Tuning a minibinder against a bacterial methyltransferase domain

The target is a bacterial methyltransferase domain-containing protein, possibly represented here by a single domain. The binder is an 89-residue minibinder. All structures and binding effects below come from computation, not from experiment.

Target sequence: MATLEFGEEGARQVERTYATPDVVAQRAQVLALLAPQAGERVLDIGSGPGYLAESIADAVGPTGAVHGLDPSEAMNALAKARCTSRPWVHIQ

Starting design: MKRKRVIINFGFEASSEVVIEPLFSELEVLENIKPGGKGELSIEEFKKSRKLAEKFMKSDEMPFDPEEADEIEIVLEKILKEMEAIAAR

A model of the two together, with the target as the first chain:
Amino acid sequence: MATLEFGEEGARQVERTYATPDVVAQRAQVLALLAPQAGERVLDIGSGPGYLAESIADAVGPTGAVHGLDPSEAMNALAKARCTSRPWVHIQ
Amino acid sequence: MKRKRVIINFGFEASSEVVIEPLFSELEVLENIKPGGKGELSIEEFKKSRKLAEKFMKSDEMPFDPEEADEIEIVLEKILKEMEAIAAR
């Protein structure tokens, strides 16, 4: 139980770090380079807290799909919450 | 035909792209988007992500033929080697 709590706090710290201006700017550059288009199907290996998956999901839309993979259950919980309004996003 | 895209995350949304359509042409892997800074994915976490990806590619959720899977594995190995080289500095 205590180990899982440390994992959750670590995941929340990563989530906070990924929301800082430098990382937001890096993600915008990555998204611009990827240029996902409507209907594309995307596998996101190491999706973490789901910020990139969320942005990709908005670009590909409901006719596409995003599959996010992360070995951390705590990260996956954050990503699922972030992407909850986008049923074409599949976190595992 | 809408293309399949594979993104390999290095943590801070740094990633390598493998575009799977008749052209595997757009992987600008390590020179433009590199692991760096605090919060980077560790080598051990990357290896776990790699195992998840290998299992996923064998599933029916998003079909990959063996040649596509091999190409993605080549990229994953290249990334692991770069991570190991950085750690050795």
């Amino acid at each position: 139980m205590a180990t899982l709590e440390f994992g959750e706090e670590g995941a929340r710290q990563v989530e906070r770090t990924y929301a800082t201006p430098d990382v937001v700017a890096q993600r915008a550059q990555v998204l611009a380079l990827l240029a996902p288009q409507a209907g594309e199907r995307v596998l996101d290996i190491g999706s973490g807290p789901g910020y990139l998956a969320e942005s990709i999901a908005d670009a590909v839309g409901p006719t596409g799909a995003v599959h996010g993979l992360d070995p951390s259950e705590a990260m996956n919980a954050l990503a699922k919450a972030r992407c909850t309004s986008r049923p074409w996003v599949h976190i595992q | 035909m809408k293309r399949k895209r594979v993104i390999i995350n290095f943590g801070f949304e740094a990633s390598s792209e493998v575009v799977i359509e008749p052209l595997f042409s757009e992987l600008e892997v390590l020179e433009n988007i590199k692991p760096g800074g605090k919060g980077e994915l560790s080598i051990e976490e990357f290896k776990k992500s790699r195992k998840l990806a290998e299992k996923f590619m064998k599933s029916d959720e998003m079909p990959f033929d063996p040649e596509e899977a091999d190409e993605i594995e080549i990229v994953l190995e290249k990334i692991l080697k770069e991570m190991e080289a950085i750690a050795a500095r």

The starting design lays its first strand alongside a target strand, with backbone hydrogen bonds running from binder R3, R5, V7's starting counterpart I7, and N9 to target R41, L43 and I45. Binder R3 and R5 also form salt bridges with target E40, while binder I7 reaches target L34, V42 and L52. The binder's first helix and the following loop cover a largely nonpolar patch: L52, A53, F56, M62 and F64 together meet target L43, I45, H67, L69 and P71. Each step makes replacements in the parent sequence, meaning the best design so far, and is compared with it.

1. Owing to I7V and S15E, the complex is predicted to strengthen. In the binder's first strand, the smaller V7 keeps the backbone hydrogen bonds to target L43 and I45 and the contact with L34, but lets go of target V42 and L52. Binder loop position 15 has no lasting contact before or after. Elsewhere, binder N9 gains a hydrogen bond to the target I45 backbone, and binder F12 leaves target Y18 and V23. Valine suits strands and may let this one settle more closely, though neither replacement is tested alone. Both enter the parent sequence.

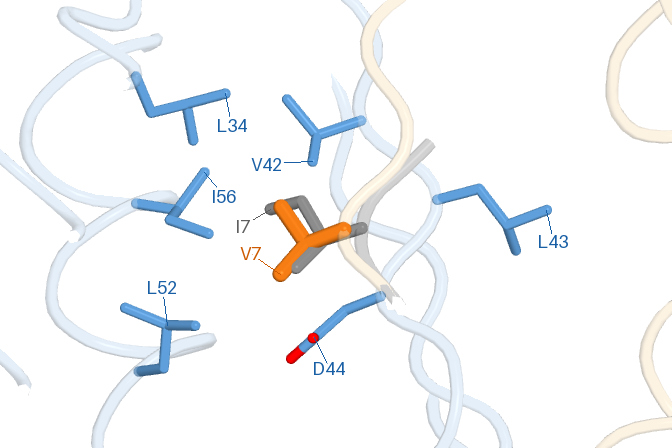
I7V is shown near target L34, V42, L43 and L52, with the old side chain in gray, the new one in orange and target residues in blue. Dashes in these pictures mark polar contacts in a single prediction; the text goes by what most predictions agree on, which may be fewer bonds.

2. With K2R and R3K assessed together, the binder is predicted to perform like the parent sequence. Both lie in its opening loop and preserve positive charge. R2 rests against target G39 as lysine does. K3 loses the salt bridge to target E40 but still touches that residue and keeps its backbone bond to R41, which suggests that this salt bridge is dispensable. The parent sequence stays as it is.

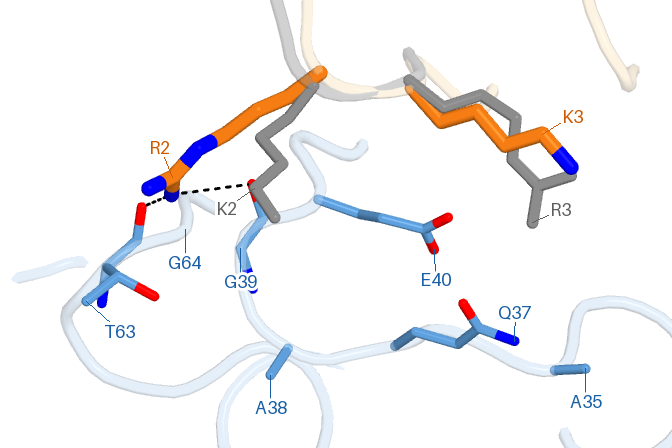
K2R and R3K are shown beside target A38, G39 and E40.

3. E26W in a binder loop and E44V in its first helix greatly weaken predicted binding. Neither glutamate holds a lasting contact with the target, and the variant cannot be placed reliably, so contacts offer no explanation. Exchanging charged residues for hydrophobic ones may disturb the binder itself. Both replacements are dropped.

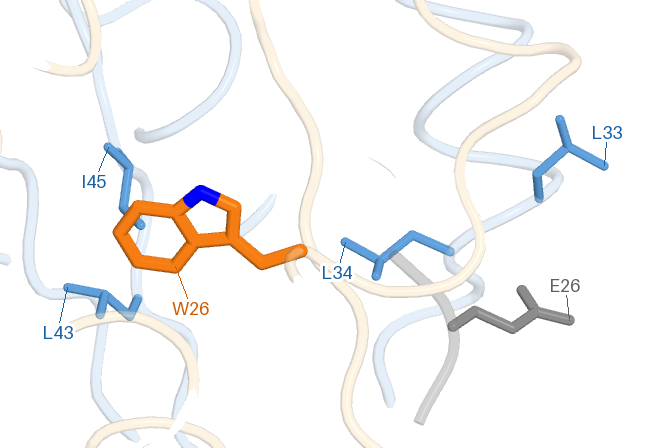
E26W is shown with target L33, L34, L43 and I45, the variant being overlaid on the earlier design's pose.

4. With L30F and L52F applied, binding to the target is presumably reduced. In the binder's third strand, position 30 shifts from target V30 to L33 and L34. In its first helix, F52 keeps target L69 and D70 but trades P71 for Q92, which binder F56 now also touches. The rigid rings may fit these surfaces less well than leucine, but either could be responsible. Neither is kept.

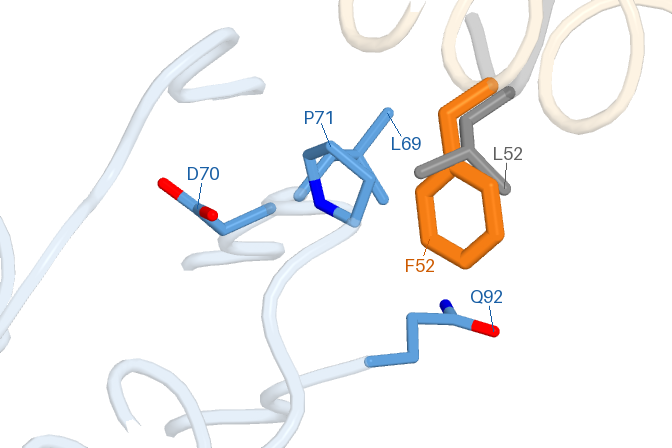
L52F is shown with target L69, D70, P71 and Q92.

5. Given V18Y, L52M and M62L, the model would expect essentially unaltered binding. Binder strand position 18 loses a slight touch on target Q26. Binder M52 holds target D70 and P71 but not L69. In the loop after the helix, binder L62 retains target R41 and H67 while losing V42 and L43, and neighbouring E61 loses its backbone bond to target R41. Swaps between flexible nonpolar side chains seem tolerable at 52 and 62, but with no gain the parent sequence stands.

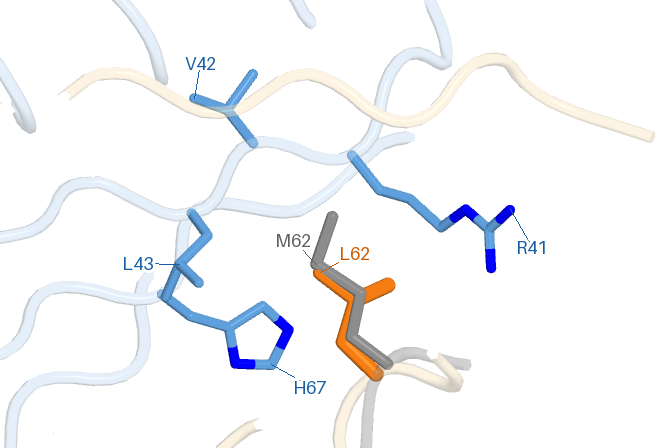
M62L is shown with target R41, V42, L43 and H67.

6. Owing to S16H and F56E, the modelled complex weakens sharply. Binder loop position 16 only grazes target Q26 with either side chain. In the helix, F56 covers target L43, H67 and L69, whereas E56 retains only L69 of these and hydrogen-bonds to Q92. Binder N9 also loses hydrogen bonds to target D44 and I45. Putting a charge where a ring covers nonpolar surface is the likelier cause, and the pair is discarded.

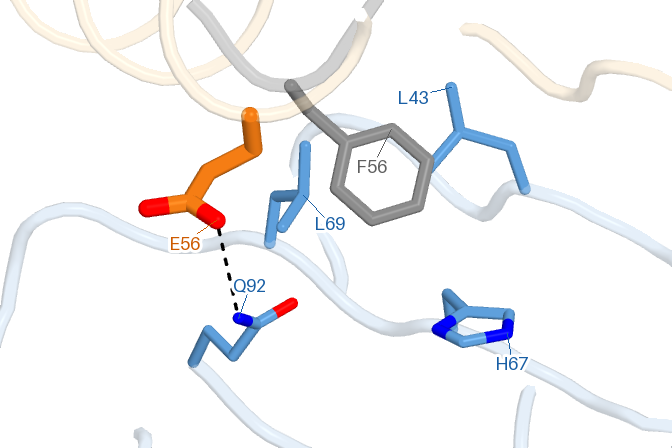
F56E is shown with target L43, H67, L69 and Q92.

7. Assessed with E26D and E28D, the binder outperforms the parent sequence in the prediction. Both replacements shorten an acidic side chain. Binder loop position 26 stays clear of the target, and strand position 28 gives up a faint contact with target L34. Binder F10 comes to lie against target I45 and G46, while binder N9 loses its contact with G46 and side-chain hydrogen bonds to D44 and I45. These shifts do not clearly explain the gain, which may be indirect. Both aspartates are carried forward.

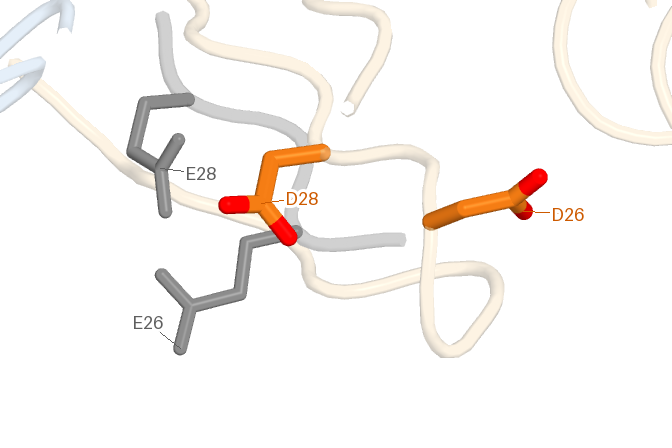
E26D and E28D are shown with the old binder overlaid on the new pose, and no target residue is near enough to appear.

8. K4S in the binder's first strand and L52I in its first helix strongly weaken modelled binding. S4 hydrogen-bonds to target R41, which the lysine only brushes. Binder I52, however, keeps target P71 while losing L69 and D70. The binder shifts position, with its F10 leaving target I45 and G46 and its V18 leaving L33. Isoleucine branches close to the backbone and may suit this helical site less well than leucine or methionine. The parent sequence is retained.

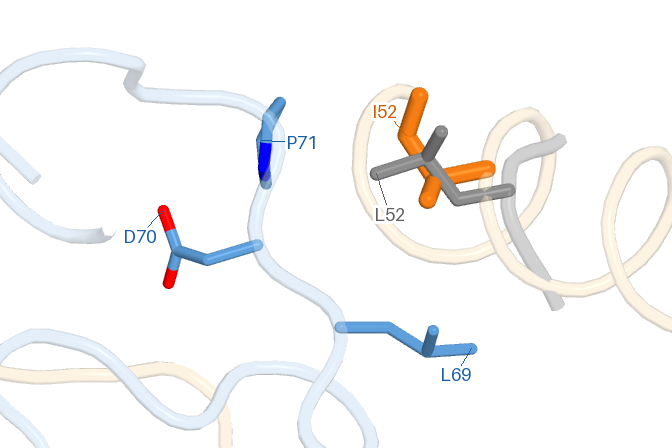
L52I is shown with target L69, D70 and P71.

9. With N9L and N32Y applied, predicted binding is reduced. Binder N9 makes a backbone bond to target I45 and touches target L52; leucine loses that bond and only skims its surroundings. In the binder's third strand, N32 hydrogen-bonds to target Q26 and rests on V30, while tyrosine makes no lasting contact. Both sites appear to suit a compact polar amide, although their effects cannot be separated. Both asparagines stay.

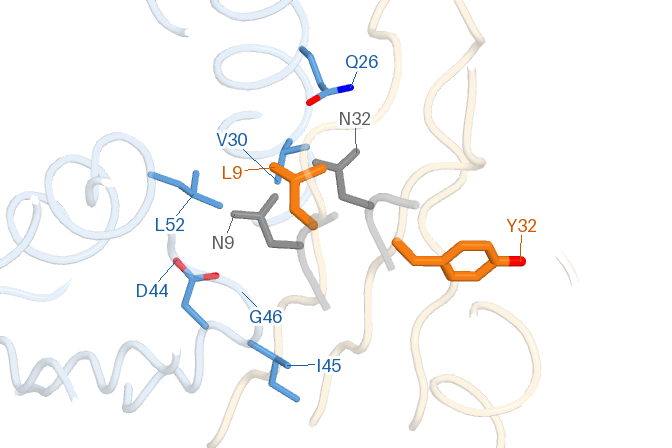
N9L and N32Y are shown with target Q26, V30, D44, I45, G46 and L52.

10. Given E45P and F56I, both in the binder's first helix, the model would expect greatly diminished binding. Position 45 exchanges a light touch on target P71 for contact with target L4, but proline can distort a helix. Binder I56 meets target L69 and Q92 while abandoning L43 and H67, as glutamate does in step 6, and binder L52 loses target D70. Nonpolar character alone may not replace the reach of the ring, though the proline confounds that reading. Neither replacement is adopted.

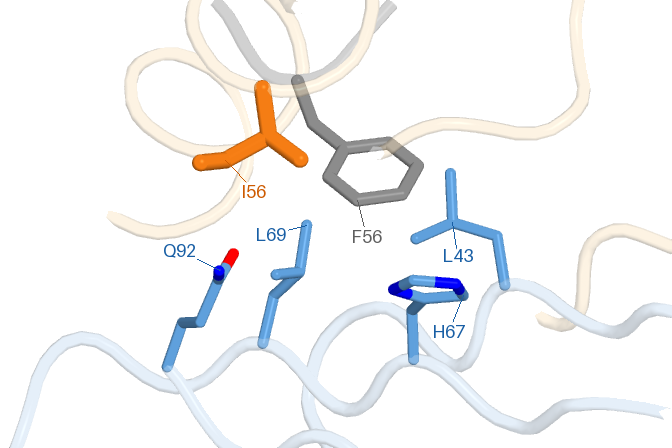
F56I is shown with target L43, H67, L69 and Q92.

11. Owing to R5K, S49I and E68Q, the complex is computed to weaken greatly. Binder K5 preserves the arginine's contacts, including the salt bridge to target E40, and adds a hydrogen bond to the A35 backbone. Binder helix position 49 loses slight contacts with target I45 and P71, and position 68, in the second helix, has no lasting contact either way. The binder moves, pulling its F10 off target I45 and G46 and its V18 off L33. Since position 5 stays engaged, the other replacements are the more plausible causes. The set is rejected.

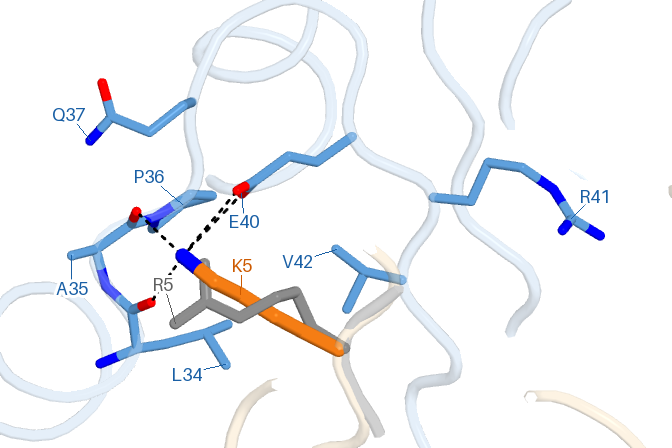
R5K is shown with target L34, A35, E40, R41 and V42.

12. When V7L, A14R and F64L are assessed, the binder is predicted to fall far short of the parent sequence. Binder L7 keeps the strand pairing but exchanges target L34 for V30, D44 and L52. In the binder's loops, R14 loses alanine's light contacts with target D22 and Q26, and L64 loses phenylalanine's hold on target L43. Extra bulk at 7 and a less covered L43 could each contribute. None is carried forward.

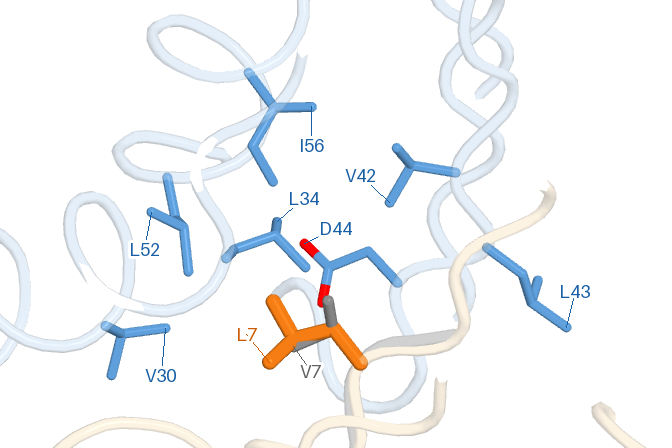
V7L is shown with target V30, L34, D44 and L52.

13. K4D and N9D, both in the binder's first strand, markedly weaken predicted binding. D4 gains a salt bridge to target R41. D9 keeps its backbone bond to target I45 but loses contact with target L52 and brings a negative charge close to target D44. That repulsion plausibly outweighs the new bridge, although replacing binder K4 also accompanies a large loss in step 8. The parent sequence is unchanged.

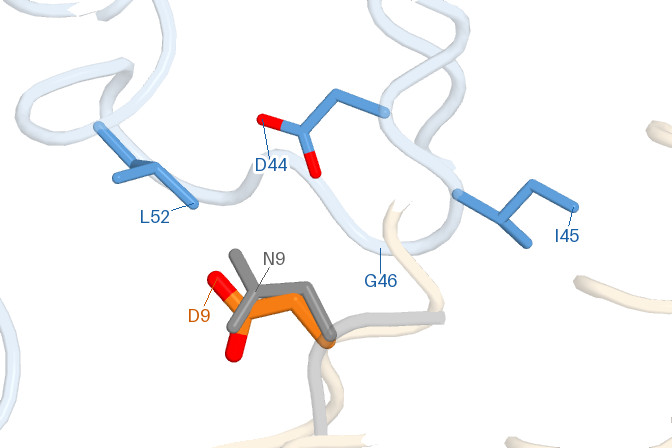
N9D is shown with target D44, I45, G46 and L52.

14. With R3K, R5K and A14G applied, binding to the target is presumably enhanced. Binder K3 again gives up its salt bridge to target E40, while K5 keeps its own and adds the hydrogen bond to the target A35 backbone. Binder G14 has no lasting contact but may loosen its loop. Binder N9 regains its hydrogen bonds to target D44 and I45 and its contact with G46, as binder F10 withdraws. Because R3K appears in a neutral variant and R5K in a much poorer one, the credit belongs to the combination. All three enter the parent sequence.

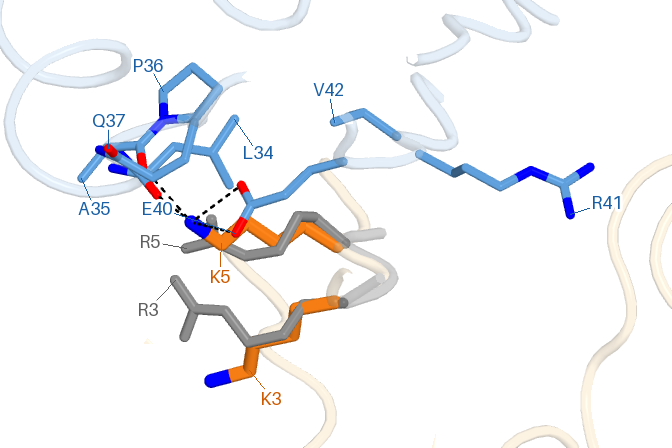
R3K and R5K are shown with target L34, A35, E40, R41 and V42.

15. Given K2A and E13P, the model would expect much diminished binding. Binder K2 lies against target G39, whereas alanine only grazes G39 and R41. Binder loop position 13 has no lasting contact in either form, yet nearby S16 loses its hydrogen bond to target Q26 and V18 leaves target Q29. Binder V7 also slips from target L34 to D44. Proline may constrain the loop and displace its neighbours. Both replacements are set aside.

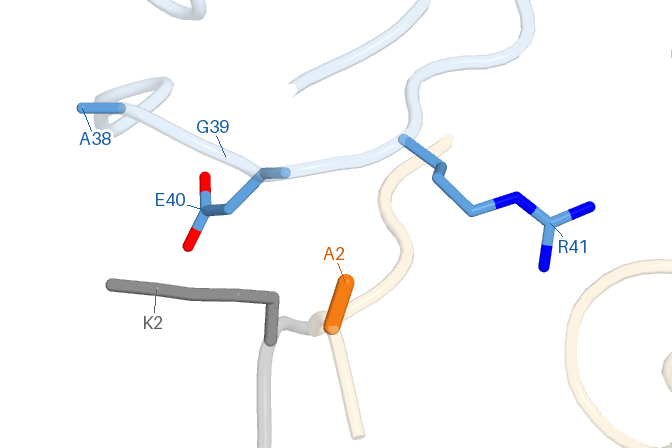
K2A is shown with target A38, G39, E40 and R41.

16. Owing to E13P and K38F, the predicted complex weakens substantially. Binder P13 now touches target V23, while binder loop position 38 has no lasting contact as lysine or phenylalanine. Again binder S16 loses its bond to target Q26, and binder V18 leaves both Q26 and Q29. Similar losses with different partner replacements point to the proline, though it is never tested alone. Neither is retained.

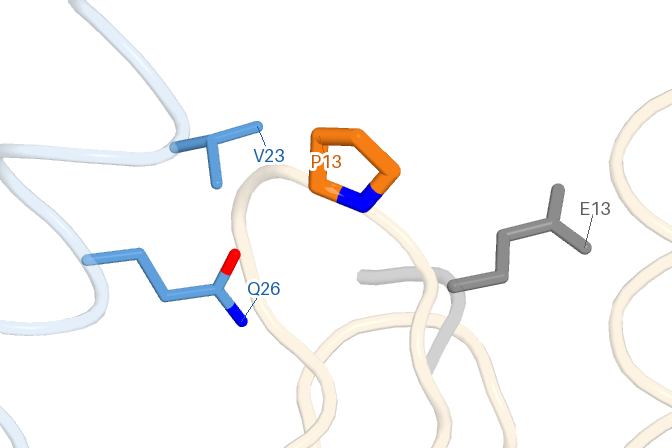
E13P is shown with target V23 and Q26, the old binder being overlaid on the new pose.

The best design is the parent sequence from step 14, carrying R3K, R5K, I7V, A14G, S15E, E26D and E28D. Its predicted binding is far better than that of the starting design, and its interface is modelled with confidence.

Final design: MKKKKVVINFGFEGESEVVIEPLFSDLDVLENIKPGGKGELSIEEFKKSRKLAEKFMKSDEMPFDPEEADEIEIVLEKILKEMEAIAAR

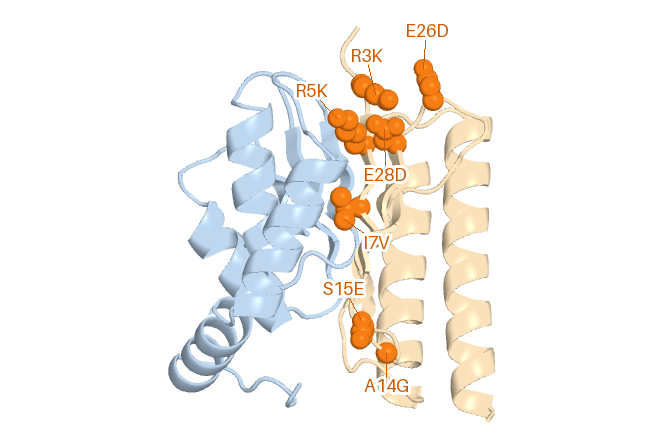
The whole final complex is shown with the target in pale blue, the binder in pale orange and side chains that differ from the start as orange spheres.

The predictions favor a binder whose first strand pairs with target R41, L43 and I45. Along it, they favor a positive side chain at binder position 5 to meet target E40, a compact valine at 7 beside target L34, and a neutral asparagine at 9 to hydrogen-bond near target D44 and G46. Over target L43, H67, L69 and P71, they favor nonpolar cover: phenylalanine at binder 56 and 64, and leucine or methionine at 52 and 62. The target helix bearing Q26, V30 and L33 is met by small polar binder residues at 16 and 32 and aliphatic ones at 18, 20 and 30.

The predictions disfavor variants that put a negative charge beside target D44, remove the ring at binder 56, place isoleucine or phenylalanine at binder 52, or introduce proline at binder 13 or into the first helix. Since every step combines replacements, these preferences are inferences. Overall, the favored changes are modest ones that preserve the strand pairing and the nonpolar cover.